Interviewer: The target is bacterial large ribosomal subunit protein bL21: MLAVIATGGKQYLVKNGEVLKIEKLEVVAGDKVNFDKVLLMADDDGSNAKVGTPYLDGVKVEANVVRQGKNRTLRVEKFKRKVRYHKVHGQRQRFTEVKFA

The starting minibinder is: DESEEILRVIVRLNRFVARQLLDGGKKKKKKAKRALKNILKAIREVVEENASPSDKREMLRAVDRFEERVDRMQ

Computed backbone of the complex, before any changes:
Amino acid sequence: MLAVIATGGKQYLVKNGEVLKIEKLEVVAGDKVNFDKVLLMADDDGSNAKVGTPYLDGVKVEANVVRQGKNRTLRVEKFKRKVRYHKVHGQRQRFTEVKFA
Amino acid sequence: DESEEILRVIVRLNRFVARQLLDGGKKKKKKAKRALKNILKAIREVVEENASPSDKREMLRAVDRFEERVDRMQ
């Protein structure tokens, strides 16, 4: 299965068995999550593709929550020189890691 | 006008999918190209069915140009 889902203002191309970090959801590890904003659904080779206008009705993609976490920010090195900036920086983007099928 | 916005989203979707599939590595490019061409066929059908006559040609030519670029990828 190939699918494109929309969540957290972003789009993600997902495949069966894929582990992916997405915009944070309020869930806990071990939960199941259903994504109902599906833009595209197809077989692994792209056959039988269905395209939403903009979302496919009655289609959901399920994933299991692996963990919550924070990304490393790429700006950490630059902020070492800005004392006033340290109070705000280190704002690491939070993510939810999920596994599809 | 509503159909125009939907179709612009679909064209953007196609570009997004192409980028994601083709960045997957050299050995998978042939499989990715096949998958993308199948998806382009579905997108073309949605454009043909839903686009207004005035915009349909432009959108179909955009899909055709994108398919040509996919065909040239090694």

All structures and binding effects here are computed and would need confirming by experiment.

In the binder, E2 has no steady contact, V9 grazes target L39 and P54, and A35 rests on target D45. Is E2Y+V9M+A35M an upgrade?

Designer: Yes, a predicted upgrade, and it becomes the incumbent. On helix 1, Y2 meets target T53 and P54, while M9 lies against target V4 and L39 and makes a backbone hydrogen bond to Q11. On helix 2, M35 adds target L2. The pose shifts, and binder E5 gains hydrogen bonds to target Q11. Larger hydrophobic groups probably cover more surface, though no mutation earns individual credit.

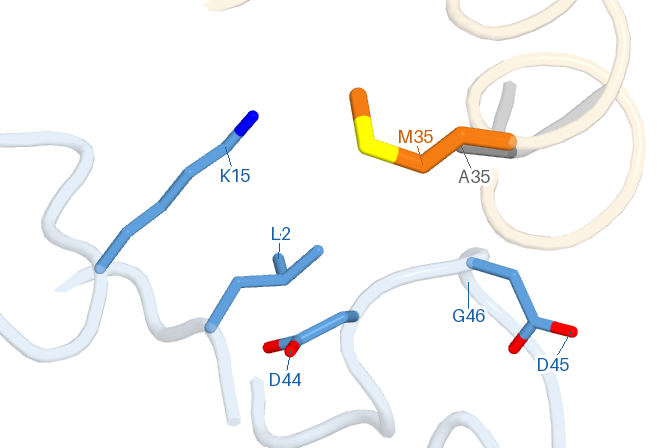
A35M is shown near target L2 and D45, with the old side chain gray, the new one orange and target residues blue. Each close-up shows one of several predicted models, with close polar atoms joined by dashes; only those that persist from model to model count as bonds in the text.

Interviewer: Should Y2W+M9I, changing those new contacts with target T53, P54, V4 and L39, go into affinity maturation?

Designer: It's optional; predicted binding seems unaffected, so the incumbent stays. Both positions keep their partners, and W2 adds a hydrogen bond to the target's G52 backbone. Similar hydrophobic residues apparently serve equally well.

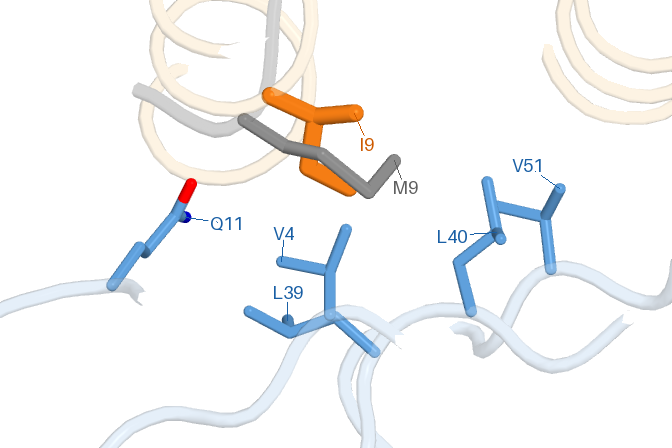
M9I is shown near target V4, Q11 and L39.

Interviewer: Binder E5 hydrogen-bonds to target Q11 and Y55, I6 skims target V51 and G52, and A42 sits against target A49. Does E5M+I6V+A42G strengthen or weaken binding?

Designer: It's predicted to weaken it. M5 stays against target P54 and Y55 without hydrogen bonds, V6 has no steady partner, and G42 hardly reaches target A49. Lost bonds or a glycine-loosened helix could be responsible.

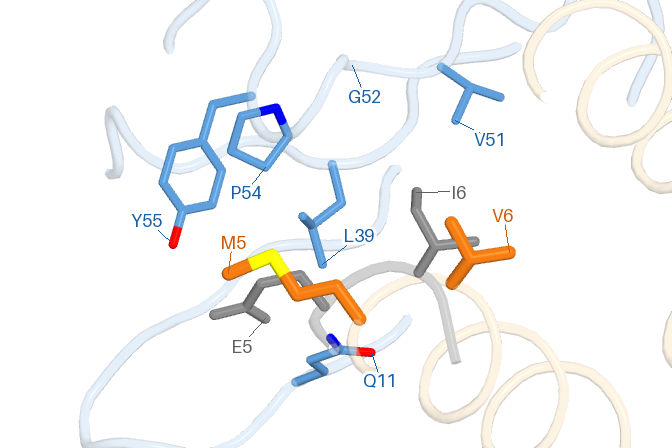
E5M+I6V is shown near target Q11, V51 and Y55.

Interviewer: Binder F16 contacts target L13, and I43 contacts target V51. Is I6F+F16I+I43F an upgrade?

Designer: No, a predicted downgrade. F6 finds no steady contact. I16 adds target Q11 and F43 adds target L40, but binder E5 loses its backbone bond to target Q11 and its packing against Y55. The reshaped face may seat helix 1 less well.

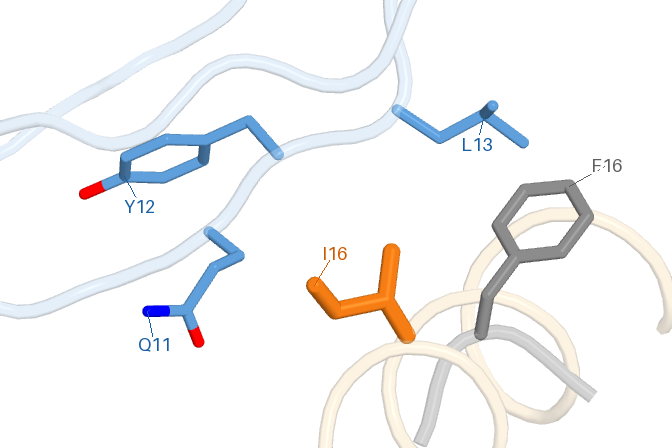
F16I is shown near target Q11 and L13, with the old binder laid onto the new pose.

Interviewer: Binder R12 only brushes target Q11 and L13. Does R12T strengthen or weaken binding?

Designer: It's predicted to strengthen it greatly, giving a new incumbent. T12 nestles against target Q11 and Y12, and binder I43 gains target L40. A short side chain probably fits this strand better than long, charged arginine.

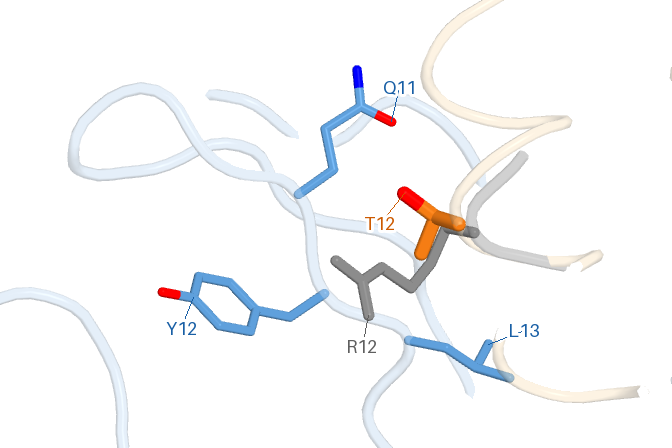
R12T is shown near target Q11, Y12 and L13.

Interviewer: Binder R8 grazes target Q11, and binder K31 has no steady partner. Should R8D+K31A go into maturation?

Designer: It's optional; computed binding hardly moves, and the incumbent stays. D8 still only grazes target Q11 and A31 gains nothing, suggesting both are peripheral.

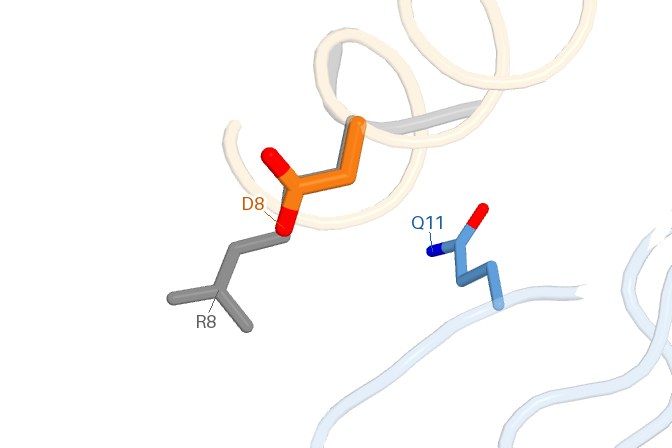
R8D is shown near target Q11.

Interviewer: Binder V46 leans on target V51. Is R8D+V46S an upgrade?

Designer: Yes, a predicted upgrade, and both mutations join the incumbent. S46 keeps target V51, D8 remains marginal, and binder Y2 loses target P54. The previous mutant points tentatively toward V46S, but the contacts don't explain the gain.

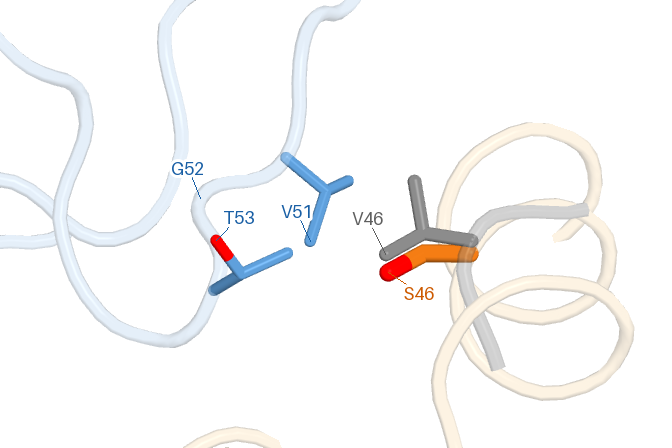
V46S is shown near target V51, G52 and T53.

Interviewer: Binder D1 has no steady contact, while E5 bonds to target Q11 and Y55. Does D1S+E5T strengthen or weaken binding?

Designer: Neither; predicted binding stays about the same. S1 remains free. T5 loses the side-chain hydrogen bonds but keeps the backbone bond to target Q11 and adds target L39, which may compensate.

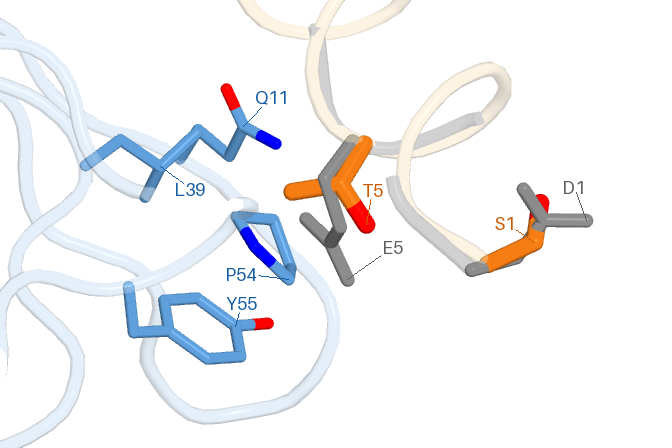
D1S+E5T is shown near target Q11, L39 and Y55.

Interviewer: Binder R34 just reaches target D45. Should R34A go into maturation?

Designer: It's optional; modelled binding seems unaffected. A34 makes the same glancing contact, so the positive charge probably contributes little.

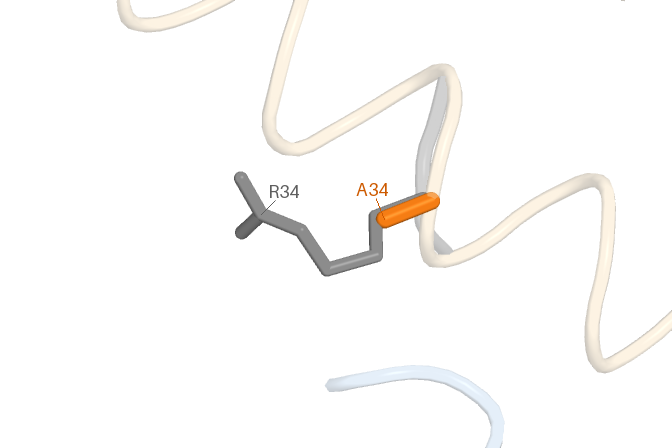
R34A is shown with no target residue close enough to draw.

Interviewer: Binder Y2 rests on target T53, E5 bonds to target Q11 and Y55, and L13 meets the target's own L13. Is Y2R+E5R+L13Y an upgrade?

Designer: No, a large predicted downgrade. The mutant can't be placed reliably, so its contacts are unknown. Two arginines and a bulkier residue at 13 may disrupt helix 1's fit, but their effects can't be separated.

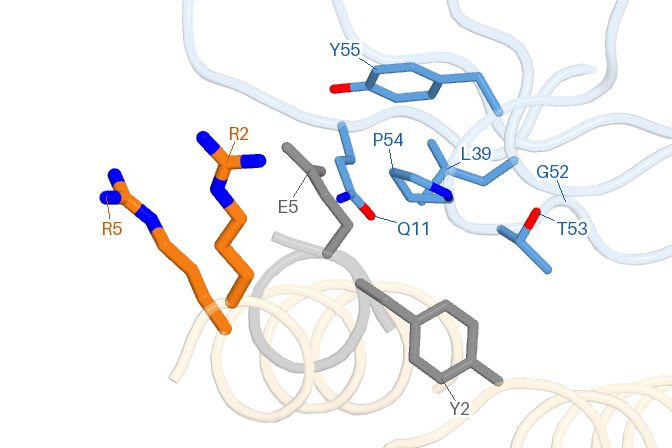
Y2R+E5R is shown near target Q11, T53 and Y55, with the mutant laid onto the earlier pose.

Interviewer: Binder N38 hydrogen-bonds to the target's D45 backbone and touches G46. Does Y2F+R34P+N38D strengthen or weaken binding?

Designer: It's predicted to weaken it. F2 covers target T53 and P54, but P34 has no steady contact and D38 loses the bond. Proline may distort helix 2, and aspartate may be unwelcome beside this acidic target loop.

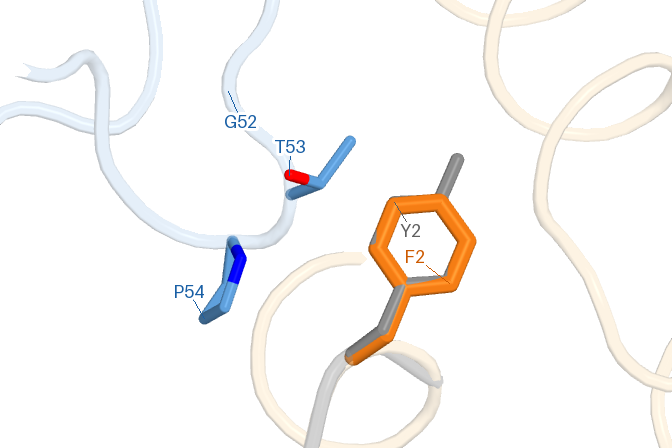
Y2F is shown near target T53 and P54.

Interviewer: Should Y2K+F16M, replacing the rings against target T53 and L13, go into maturation?

Designer: No; it seems to undermine predicted binding severely. K2 meets target P54 instead of T53, M16 retains target L13, and binder T12 loses target Y12. Aromatic packing probably matters at one or both positions.

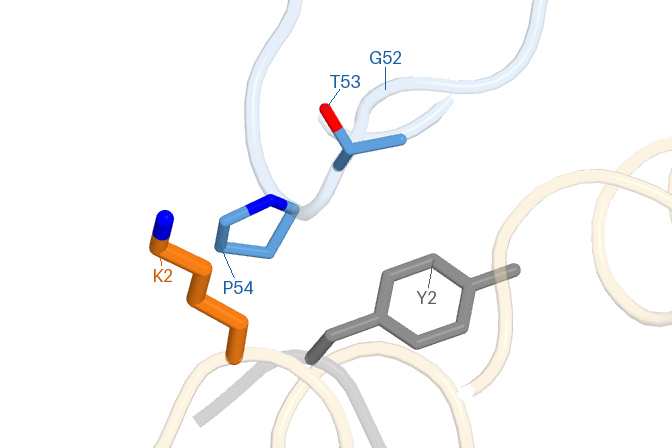
Y2K is shown near target T53 and P54.

Interviewer: Binder D8 skims target Q11. Is D8E an upgrade?

Designer: No, a predicted sideways move. The longer E8 reaches target Q11 more fully, but this edge contact apparently adds little.

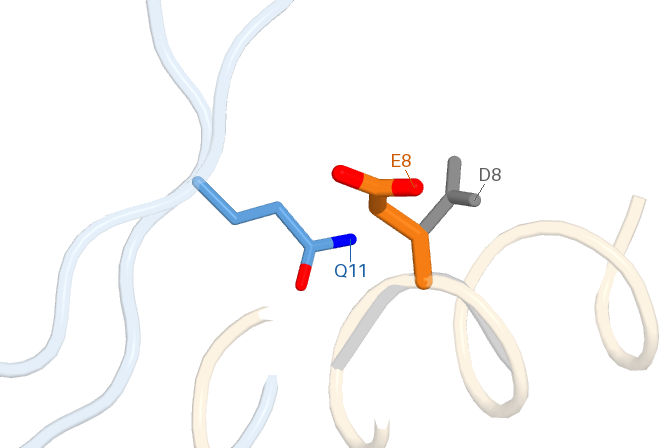
D8E is shown near target Q11.

Interviewer: Binder N38 bonds to target D45, and I43 now rests on target L40. Should D8E+N38Q+I43V go into maturation?

Designer: It's optional; computed binding seems unaffected. E8 contacts target Q11, Q38 keeps the bond and adds target S47, and V43 scarcely reaches target L40. Small gains and losses may cancel.

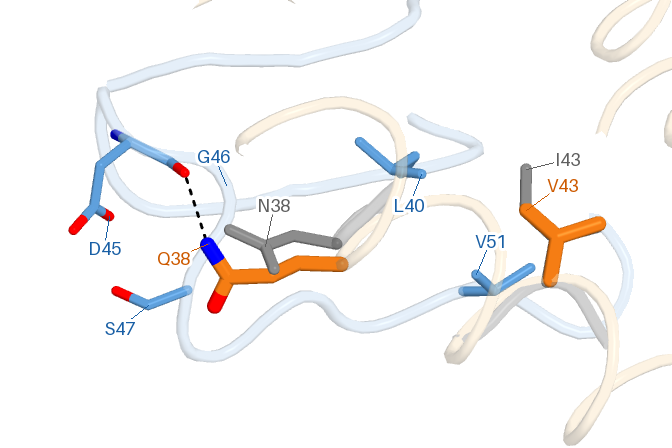
N38Q+I43V is shown near target L40, D45 and S47.

Interviewer: Does E5K+F16Y, changing the partners of target Q11, Y55 and L13, strengthen or weaken binding?

Designer: Neither; predicted binding holds level. K5 loses target Y55 and the side-chain bond to Q11 but keeps the backbone bond. Y16 keeps target L13 and hydrogen-bonds to K15, possibly offsetting that loss.

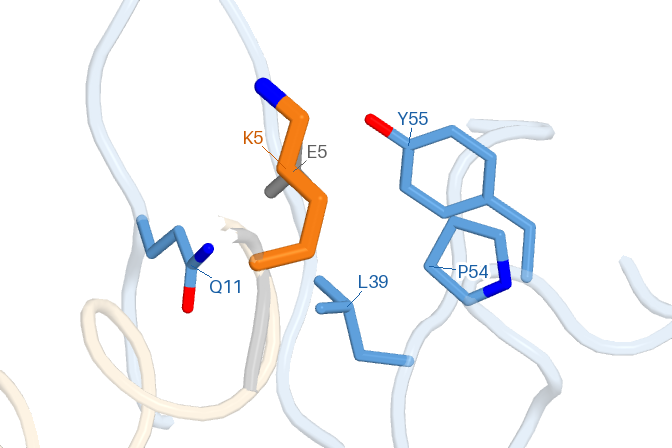
E5K is shown near target Q11, P54 and Y55.

Interviewer: Binder F16 lies on target L13, while binder E45 has no steady partner. Is F16Y+E45S an upgrade?

Designer: No, the prediction is a sideways move. S45 stays free and Y16 again bonds to target K15. That bond may gain little because water competes for it.

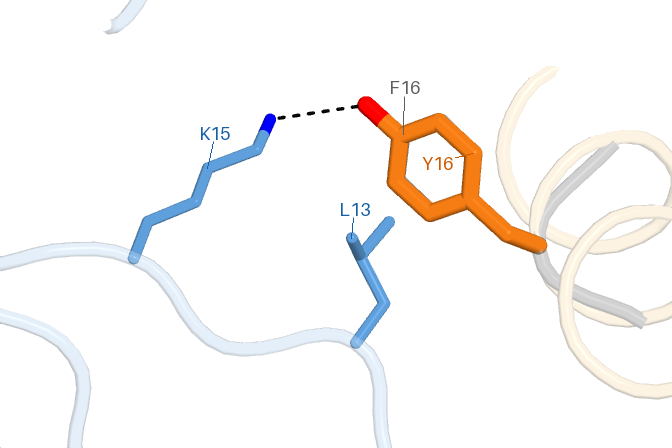
F16Y is shown near target L13 and K15.

Interviewer: Binder R34 grazes target D45, and binder N38 bonds to its backbone. Should R34V+N38H go into maturation?

Designer: It's optional; modelled binding is similar. V34 stays marginal, while H38 loses the bond and lies against target G46 and S47. Packing can apparently substitute here.

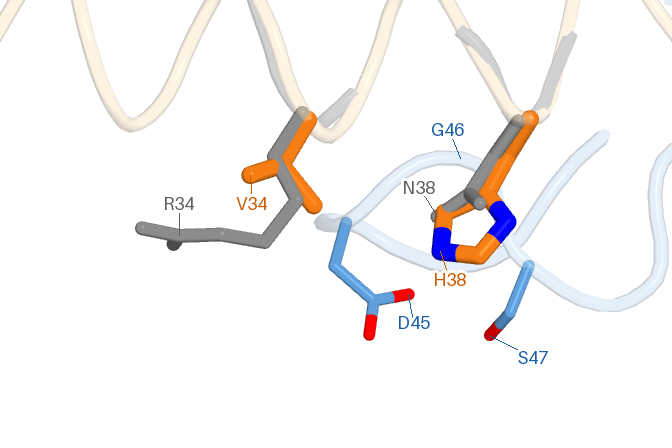
R34V+N38H is shown near target D45, G46 and S47.

Interviewer: Binder E5 bonds to target Q11 and Y55, while D8 and R34 skim target Q11 and D45, respectively. Does E5K+D8N+R34Y strengthen or weaken binding?

Designer: Neither, by prediction. K5 keeps its backbone bond to target Q11, N8 stays marginal, and Y34 settles against target D45. Charge at these positions seems secondary.

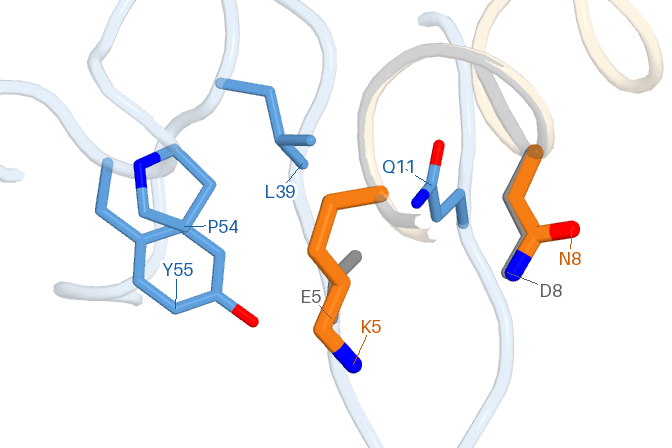
E5K+D8N is shown near target Q11, P54 and Y55.

Interviewer: Which design is best overall?

Designer: The incumbent carrying E2Y+R8D+V9M+R12T+A35M+V46S, predicted to bind far better than the start, with a confidently modelled interface: DYSEEILDMIVTLNRFVARQLLDGGKKKKKKAKRMLKNILKAIRESVEENASPSDKREMLRAVDRFEERVDRMQ

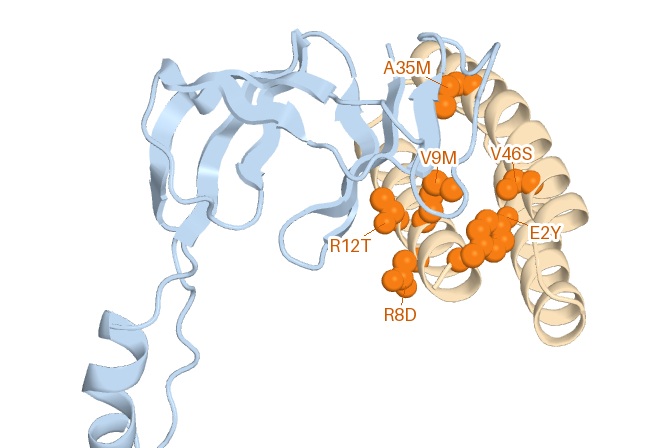
The whole final complex shows the target in pale blue, the binder in pale orange and the changed side chains as orange spheres.

Interviewer: What does this target want from a binder?

Designer: On helix 1, the predictions most clearly favor compact threonine at 12, against target Q11 and Y12. They also favor aromatics at 2 and 16, against target T53 and L13, and methionine or isoleucine at 9, over target V4 and L39. Position 5 accepts glutamate, threonine or lysine, all preserving the backbone bond to target Q11.

On helix 2, the favored design sets hydrophobic M35, I39, A42 and I43 against target L2, L40 and A49, an uncharged polar residue at 38 beside the target's D45 loop, and small S46 by target V51. Binder positions 8 and 34 are fairly permissive.

The predictions discourage positive charge at 2, losing the ring at 16, extra bulk at 6, 13 or 43, methionine at 5, aspartate at 38, and proline or glycine within helix 2. Each of those warnings comes from combined mutations, so each remains an inference.